Client: My starting design is an 84-residue minibinder against a PhnB-like domain-containing protein.

Starting design: SKQAIKWFFQGLYRRGWQAFQGSDAIDLFKDYMYDLFRRAADAAEKAGNTELAKATRKALKSEQFRKELDLMLEQLRKNKAADQ

Target: MAAVNPYITFNGTCEEAFNFYKSVFGGDFAYIGKFKDMPSEYPMAESEKEKIMHVSLPIGNTVLMGSDAAEGFGGDYKEGNNITVSINTDSEEEATRIFNGLSTGGKVGMPLNKTFWGAYFGMFTDKFGINWMVNYDYEQK

Here is the predicted structure of the unmutated complex.
Amino acid sequence: MAAVNPYITFNGTCEEAFNFYKSVFGGDFAYIGKFKDMPSEYPMAESEKEKIMHVSLPIGNTVLMGSDAAEGFGGDYKEGNNITVSINTDSEEEATRIFNGLSTGGKVGMPLNKTFWGAYFGMFTDKFGINWMVNYDYEQK
Amino acid sequence: SKQAIKWFFQGLYRRGWQAFQGSDAIDLFKDYMYDLFRRAADAAEKAGNTELAKATRKALKSEQFRKELDLMLEQLRKNKAADQ
């Protein structure tokens, strides 16, 4: 069975973002590595050396991943508005904690509430510009 | 399935929010959402998905749906004001 794991590119803020995500979701990074840990013959500015080459944070049965765009290793960095990551949770309490934590400093689209279709649901853009939905379905098995 | 119907409604809310983020026409948001749900119900029926069509039409009559659209409109206004 296939699975989907989001991979997010940042423009220098990946470490800050993933420390933030870890503080909300919990757990530990399965990997975190900087560009300075790569063998390279190319000159690299000190600020580029500290950028994240790759990070992964397991969340349940999926993995949230990220990196920083770096000069010489990626193309043009460009933010879009066309992707949203949906988070399924196991309780109202978990949904509330994740929504309140992750939406801090961001822009709420739909406040977390009990919807007409029988879910506890909200959506927002976080302070790093990432779009999220948080969901808990009543009467799950 | 019932789960797929829930995902469908989440998608419609996302579509409406995305369409009006930063818009000068946010006062049209609720009319847009009612029209979107009406068209979605008609499309579901034409495709033979009578369960989705019924659920969508039930939502159109729901006080809770109306209240949720008011919440979203309030957020659209707040977000636009914060961008000034």
């Amino acid at each position: 069975m296939a699975a989907v794991n989001p991979y997010i590119t940042f423009n220098g803020t990946c470490e800050e973002a993933f420390n933030f995500y870890k503080s909300v979701f919990g757990g530990d990074f399965a990997y975190i590595g900087k560009f300075k840990d790569m063998p390279s013959e190319y000159p690299m500015a000190e600020s580029e050396k500290e950028k994240i080459m790759h990070v992964s944070l397991p969340i349940g049965n999926t993995v949230l991943m990220g990196s920083d765009a770096a000069e010489g290793f990626g193309g043009d960095y460009k933010e879009g508005n066309n992707i949203t990551v949906s988070i399924n949770t196991d309780s109202e309490e978990e949904a509330t904690r994740i929504f309140n934590g992750l939406s801090t400093g961001g822009k709420v689209g739909m406040p977390l509430n009990k919807t007409f279709w029988g879910a506890y649901f909200g959506m927002f853009t976080d302070k790093f510009g990432i779009n999220w939905m948080v969901n808990y379905d009543y009467e799950q098995k | 399935s019932k789960q797929a119907i829930k995902w469908f409604f989440q998608g419609l809310y996302r579509r409406g929010w995305q369409a009006f983020q930063g818009s000068d026409a946010i006062d049209l948001f609720k009319d847009y959402m009612y029209d979107l749900f009406r068209r979605a119900a008609d499309a579901a029926e034409k495709a033979g998905n009578t369960e989705l069509a019924k659920a969508t039409r039930k939502a159109l009559k729901s006080e809770q749906f109306r209240k949720e659209l008011d919440l979203m409109l309030e957020q659209l206004r707040k977000n636009k004001a914060a961008d000034q």

How does the binder sit?

Consultant: Every structure and change in binding here is computed, not measured. Helices 1 and 4 supply most of the interface. Binder residues F9, Y13, F37, A59 and F65 surround F116 in a target loop, while binder K6, F9, Q10 and Y13 meet its neighbor W117. Binder R14 and W17 lie against target strand residues M133 and M123, respectively. Helix 4 follows the target from F116 back to K107, which pairs with binder D83.

Client: What happens with K6E, A59D and M72E?

Consultant: They are predicted to impair binding severely. Originally, binder K6, A59 and M72 rest against target W117, F116 and M110, respectively. The variant cannot be placed reliably, so its contacts are unknown, but negative charges probably suit these hydrophobic surfaces poorly. The starting design remains the current lead.

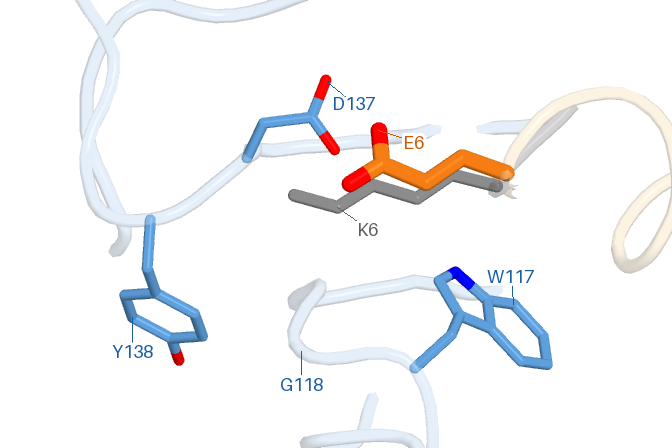
K6E near target W117, D137 and Y138, with the variant overlaid on the earlier pose, the old side chain gray, the new one orange and target residues blue. The close-ups each come from a single predicted structure, whose polar contacts are dashed; a bond that most other predictions lack is treated as absent in the text.

Client: What about F9L and R14G in helix 1?

Consultant: Predicted binding is essentially unchanged, and neither is kept. Leucine still reaches target F116 and W117, suggesting that position 9 can manage without a ring. Glycine gives up the arginine's hydrogen bonds to target T84 and the N82 backbone, and only grazes M123 and M133. New contacts elsewhere, including binder Y13 against target F121, may compensate.

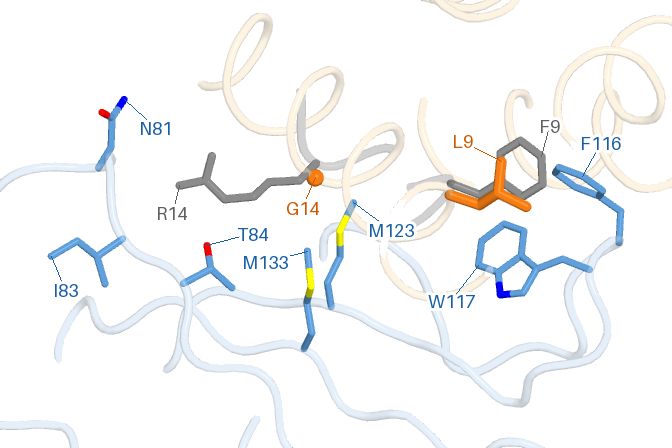
R14G and F9L with target T84, F116, W117, M123 and M133.

Client: How do W7R and S62Q fare?

Consultant: This pair is predicted to improve binding greatly, and the design becomes the current lead. In helix 1, W7 has no stable partner, whereas R7 forms a salt bridge with target D137. Binder loop position 62 only brushes target F116, before and after. The new charge pair is the likelier cause, although the replacements are not tested separately.

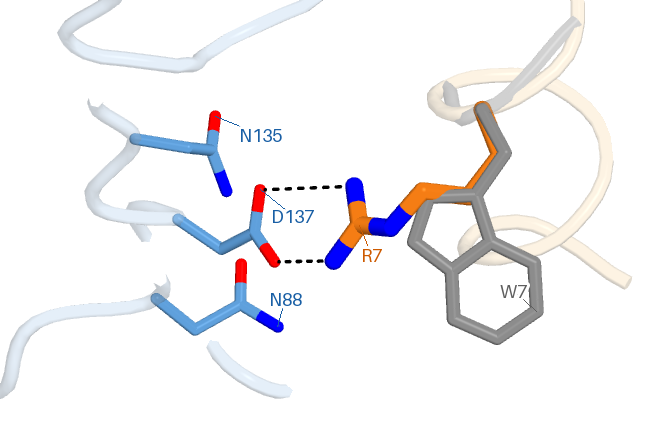
W7R with target N88, N135 and D137.

Client: And Y13M with A82E?

Consultant: Together they are predicted to impair binding, so both are dropped. In helix 1, M13 keeps the tyrosine's contacts with target F116 and W117 but loses M110. In helix 4, E82 gains a salt bridge to target K107 where alanine has no lasting contact. That apparently cannot make up for losing a broad ring that spans the target's strand and loop.

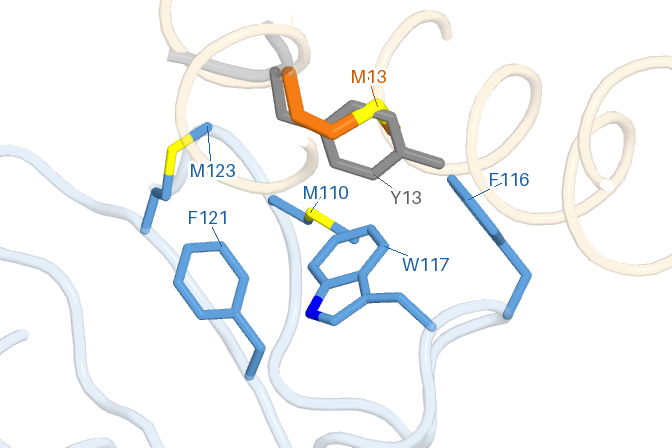
Y13M with target M110, F116 and W117.

Client: Suppose Y13M comes with R14L instead.

Consultant: That design is predicted to impair binding sharply and is set aside. In the current lead, Y13 covers target M110, F116 and W117, while R14 hydrogen-bonds to target T84 and the N81 backbone. Removing both the ring and those polar links may loosen helix 1, but there is no dependable model of the new complex to show it.

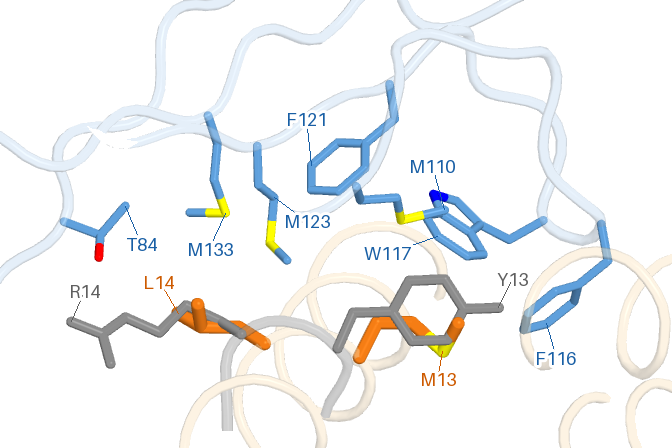
R14L and Y13M with target T84, M110, F116, W117 and M133.

Client: What do Q3Y and A59W do?

Consultant: They are predicted to impair binding greatly, and the current lead stands. Binder position 3 only skims the target around D137 with either side chain. In helix 3, W59 still meets target F116, but tryptophan may crowd a space that alanine fits. Binder Q10 also loses target W117 and trades its hydrogen bond to N135 for one to S86, which suggests a shifted fit.

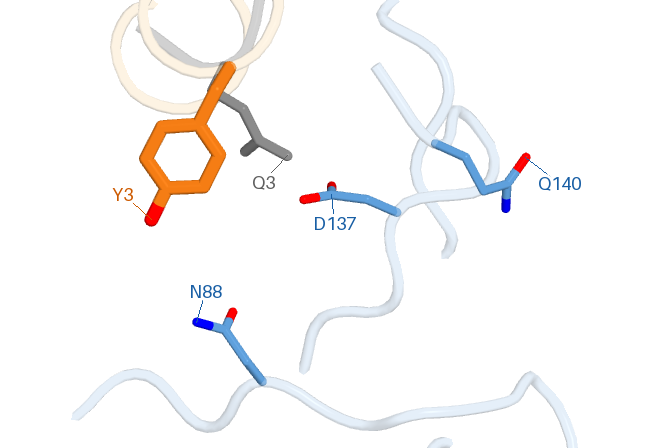
Q3Y with target N88, D137 and Q140.

Client: How about R14K and W17Y?

Consultant: Binding is predicted to stay about level, so neither carries forward. Binder K14 preserves the hydrogen bond to target T84 and the contact with M133, adding M123, while binder Q18 takes over the bond to the target's N81 backbone. Y17 covers target G109 and M123 as tryptophan does, so a smaller aromatic ring seems adequate here.

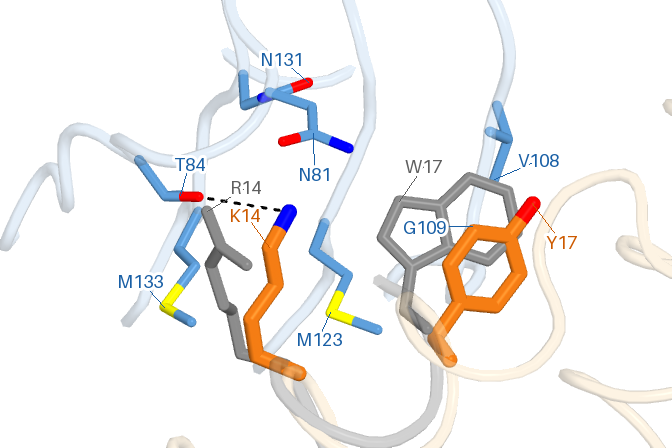
R14K and W17Y with target N81, T84, G109, M123 and M133.

Client: What comes of R7Y, W17M and L71M?

Consultant: The combination is predicted to impair binding heavily and is discarded. Y7 forfeits the salt bridge to target D137 and scarcely reaches N88. M17 retains target G109 and M123, while M71 in helix 4 retains target P111 and adds N113. The missing charge pair is a plausible cause, though binder R14 also loses touch with target M133.

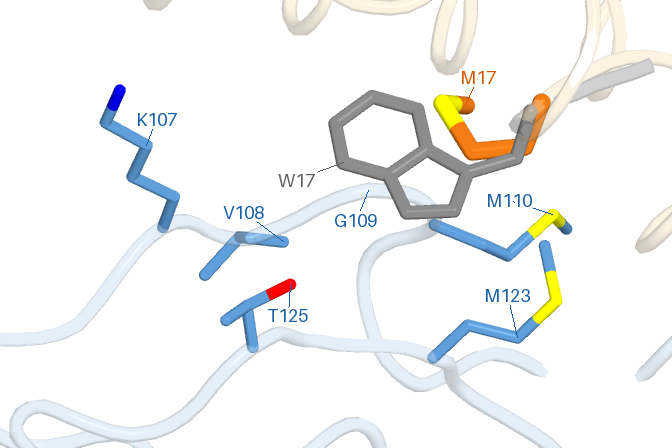
W17M with target V108, G109 and M123.

Client: And R14L, Q18R and F65L?

Consultant: These are predicted to improve binding, and all three enter the current lead. L14 gives up arginine's hydrogen bonds but lies against target M123 as well as M133, a good chemical match for leucine. R18 rests on target N81, which glutamine hardly reaches, and L65 in helix 4 keeps the contact with target F116. No single replacement can take the credit, but R14L is evidently acceptable in this setting, with Y13 intact.

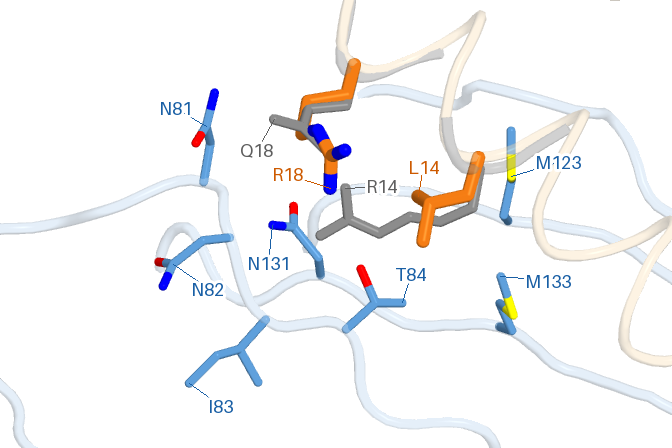
R14L and Q18R with target N81, T84, M123 and M133.

Client: Where do Q10A, A59I and M72Q leave things?

Consultant: They are predicted to impair binding severely, so none is adopted. Binder Q10 touches target W117, F121 and M133 and hydrogen-bonds to N135; alanine keeps only F121. I59 still meets target F116, with added bulk, and Q72 sets a polar amide against target M110 in place of methionine. Any of these could contribute.

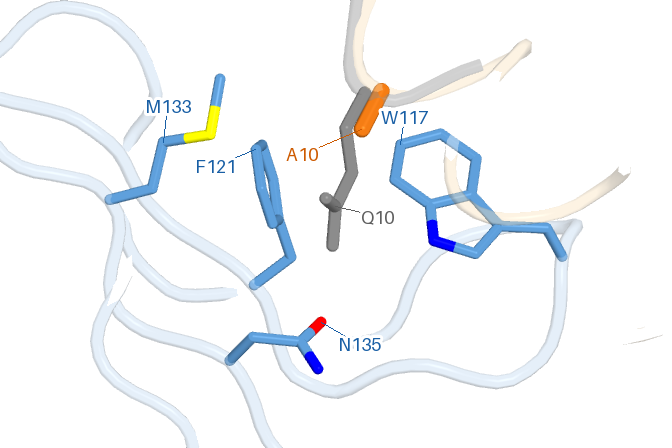
Q10A with target W117, F121, M133 and N135.

Client: What is the effect of I26P and E68N?

Consultant: Little change in binding is predicted, and the current lead stays. Position 26 in helix 2 has no persistent target contact either way. In helix 4, N68 keeps target M110, loses T115 and bonds to the backbone of K114 instead of F116. Exchanging one backbone hydrogen bond for another may be a roughly even trade.

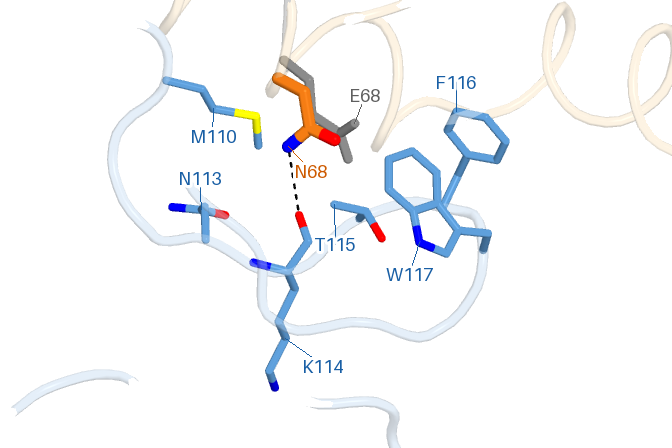
E68N with target M110, K114, T115 and F116.

Client: What about R7W with W17Y?

Consultant: That pairing is predicted to impair binding and is not retained. W7 loses the salt bridge to target D137, although binder Q3 picks up a hydrogen bond there. Y17 again keeps target G109 and M123. Since W17Y appears tolerated alongside R14K, the loss of R7 is the stronger suspect.

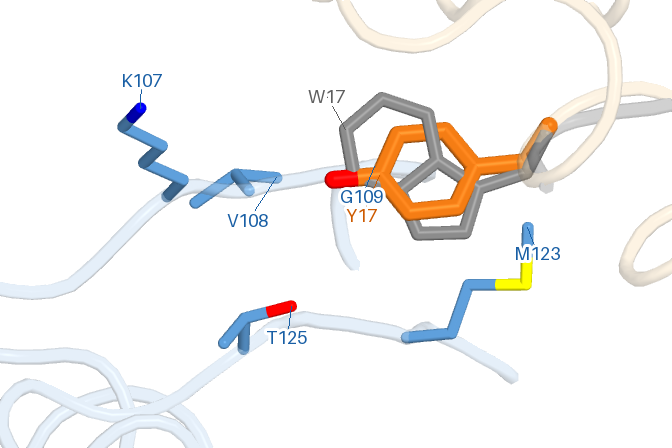
W17Y with target V108, G109 and M123.

Client: How does a design with Y13M, Q62S and E68N do?

Consultant: Those replacements are predicted to impair binding greatly, leaving the current lead in place. This time M13 holds target M110 and W117 but loses F116. Binder position 62 stays at the fringe of target F116, and N68 loses target T115 while bonding to the K114 and F116 backbones. Given the earlier tolerance of E68N, methionine's incomplete coverage is a likely cause, though Q62S may contribute.

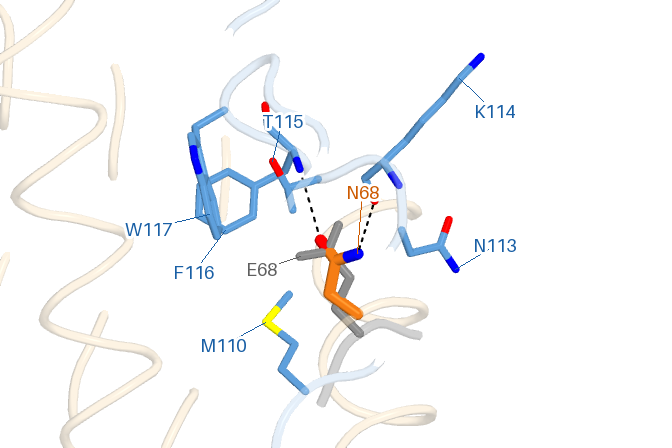
E68N with target M110, N113, K114 and F116.

Client: And R18Q with E68D?

Consultant: The two are predicted to impair binding, and neither is kept. Q18 hydrogen-bonds to the backbone of target N81, the residue that arginine leans on. The shorter D68 keeps target M110 and the F116 backbone bond but loses T115. Because E68N also loses T115 in a design with no evident cost, these contacts do not clearly explain the result.

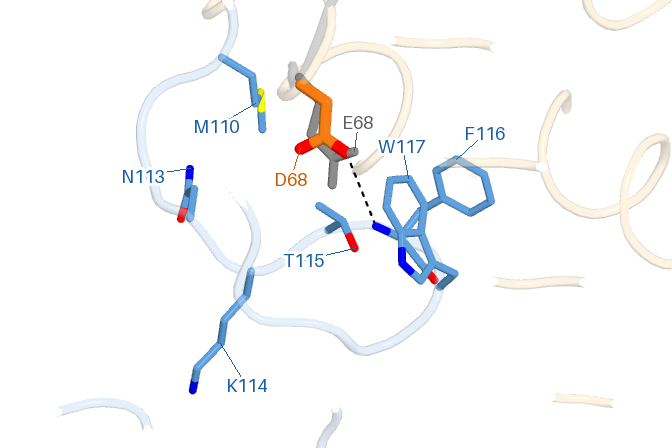
E68D with target M110, T115 and F116.

Client: What happens with F9Y, Y13F and R18V?

Consultant: This set is predicted to impair binding sharply and is dropped. Both rings keep their partners, target F116 and W117, plus M110 for binder position 13. V18 largely withdraws from target N81, and binder L14 exchanges target M133 for T84. The placement of the ring hydroxyl or the shorter reach at position 18 may matter, but the contacts leave so large a loss unexplained.

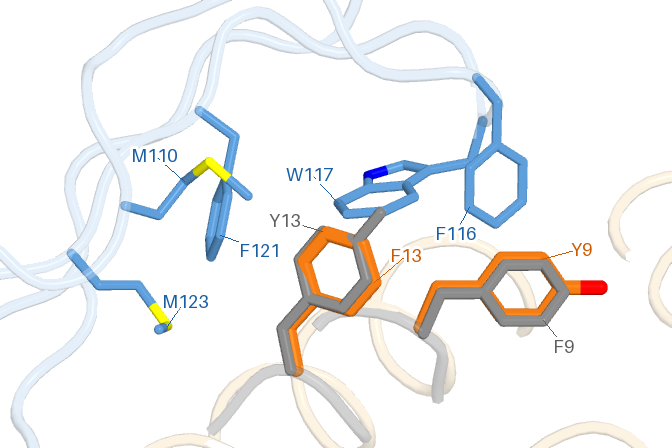
Y13F and F9Y with target M110, F116 and W117.

Client: How about A19E and F20Y?

Consultant: They are predicted to improve binding, and this design becomes the current lead. Neither helix 1 position engages the target consistently, before or after. Elsewhere, binder K6 gains a hydrogen bond to the backbone of target Y138. The more polar side chains might alter how the helix settles, but direct contacts do not account for the gain.

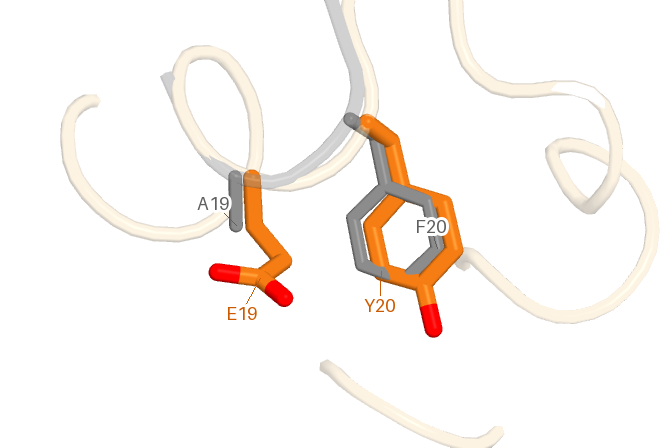
A19E and F20Y, with no target residue near enough to be drawn.

Client: Which design is best overall?

Consultant: The one carrying W7R, R14L, Q18R, A19E, F20Y, S62Q and F65L. Together these are predicted to improve binding greatly over the start, and the interface is modelled with confidence.

Final design: SKQAIKRFFQGLYLRGWREYQGSDAIDLFKDYMYDLFRRAADAAEKAGNTELAKATRKALKQEQLRKELDLMLEQLRKNKAADQ

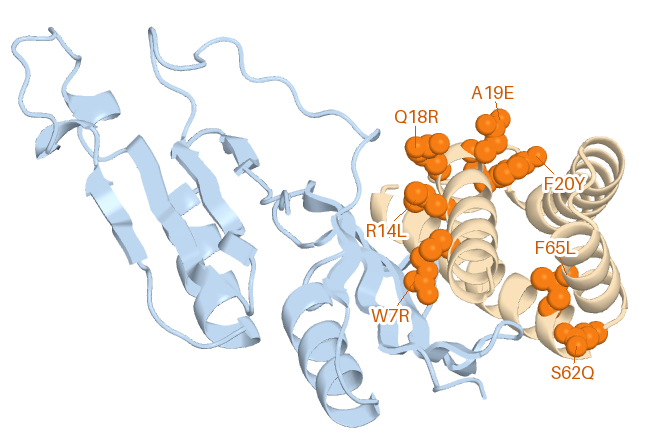
The whole final complex, with the target pale blue, the binder pale orange and side chains that differ from the start as orange spheres.

Client: So what does this target want from a binder?

Consultant: The predictions favor a hydrophobic cradle for target F116 and W117: tyrosine at binder position 13, phenylalanine at 37, phenylalanine or leucine at 9 and 65, and a small alanine at 59. Over the target's strands, they favor binder L14 (alongside R18), an aromatic ring at 17 and methionine at 72, though position 14 seems fairly permissive.

Around that core, they favor matched polar partners: binder R7 with target D137, binder Q10 with target N135, binder E68 with the target's F116 backbone, and binder D83 with target K107.

Because the replacements come in groups, the cautions are inferences. The most consistent are to avoid replacing binder Y13, removing R7 or enlarging A59. Designs that shorten binder Q10 or R18, or make position 72 polar, also fare worse in the predictions, as does putting acids at positions 6, 59 and 72 together, against the target's hydrophobic side chains.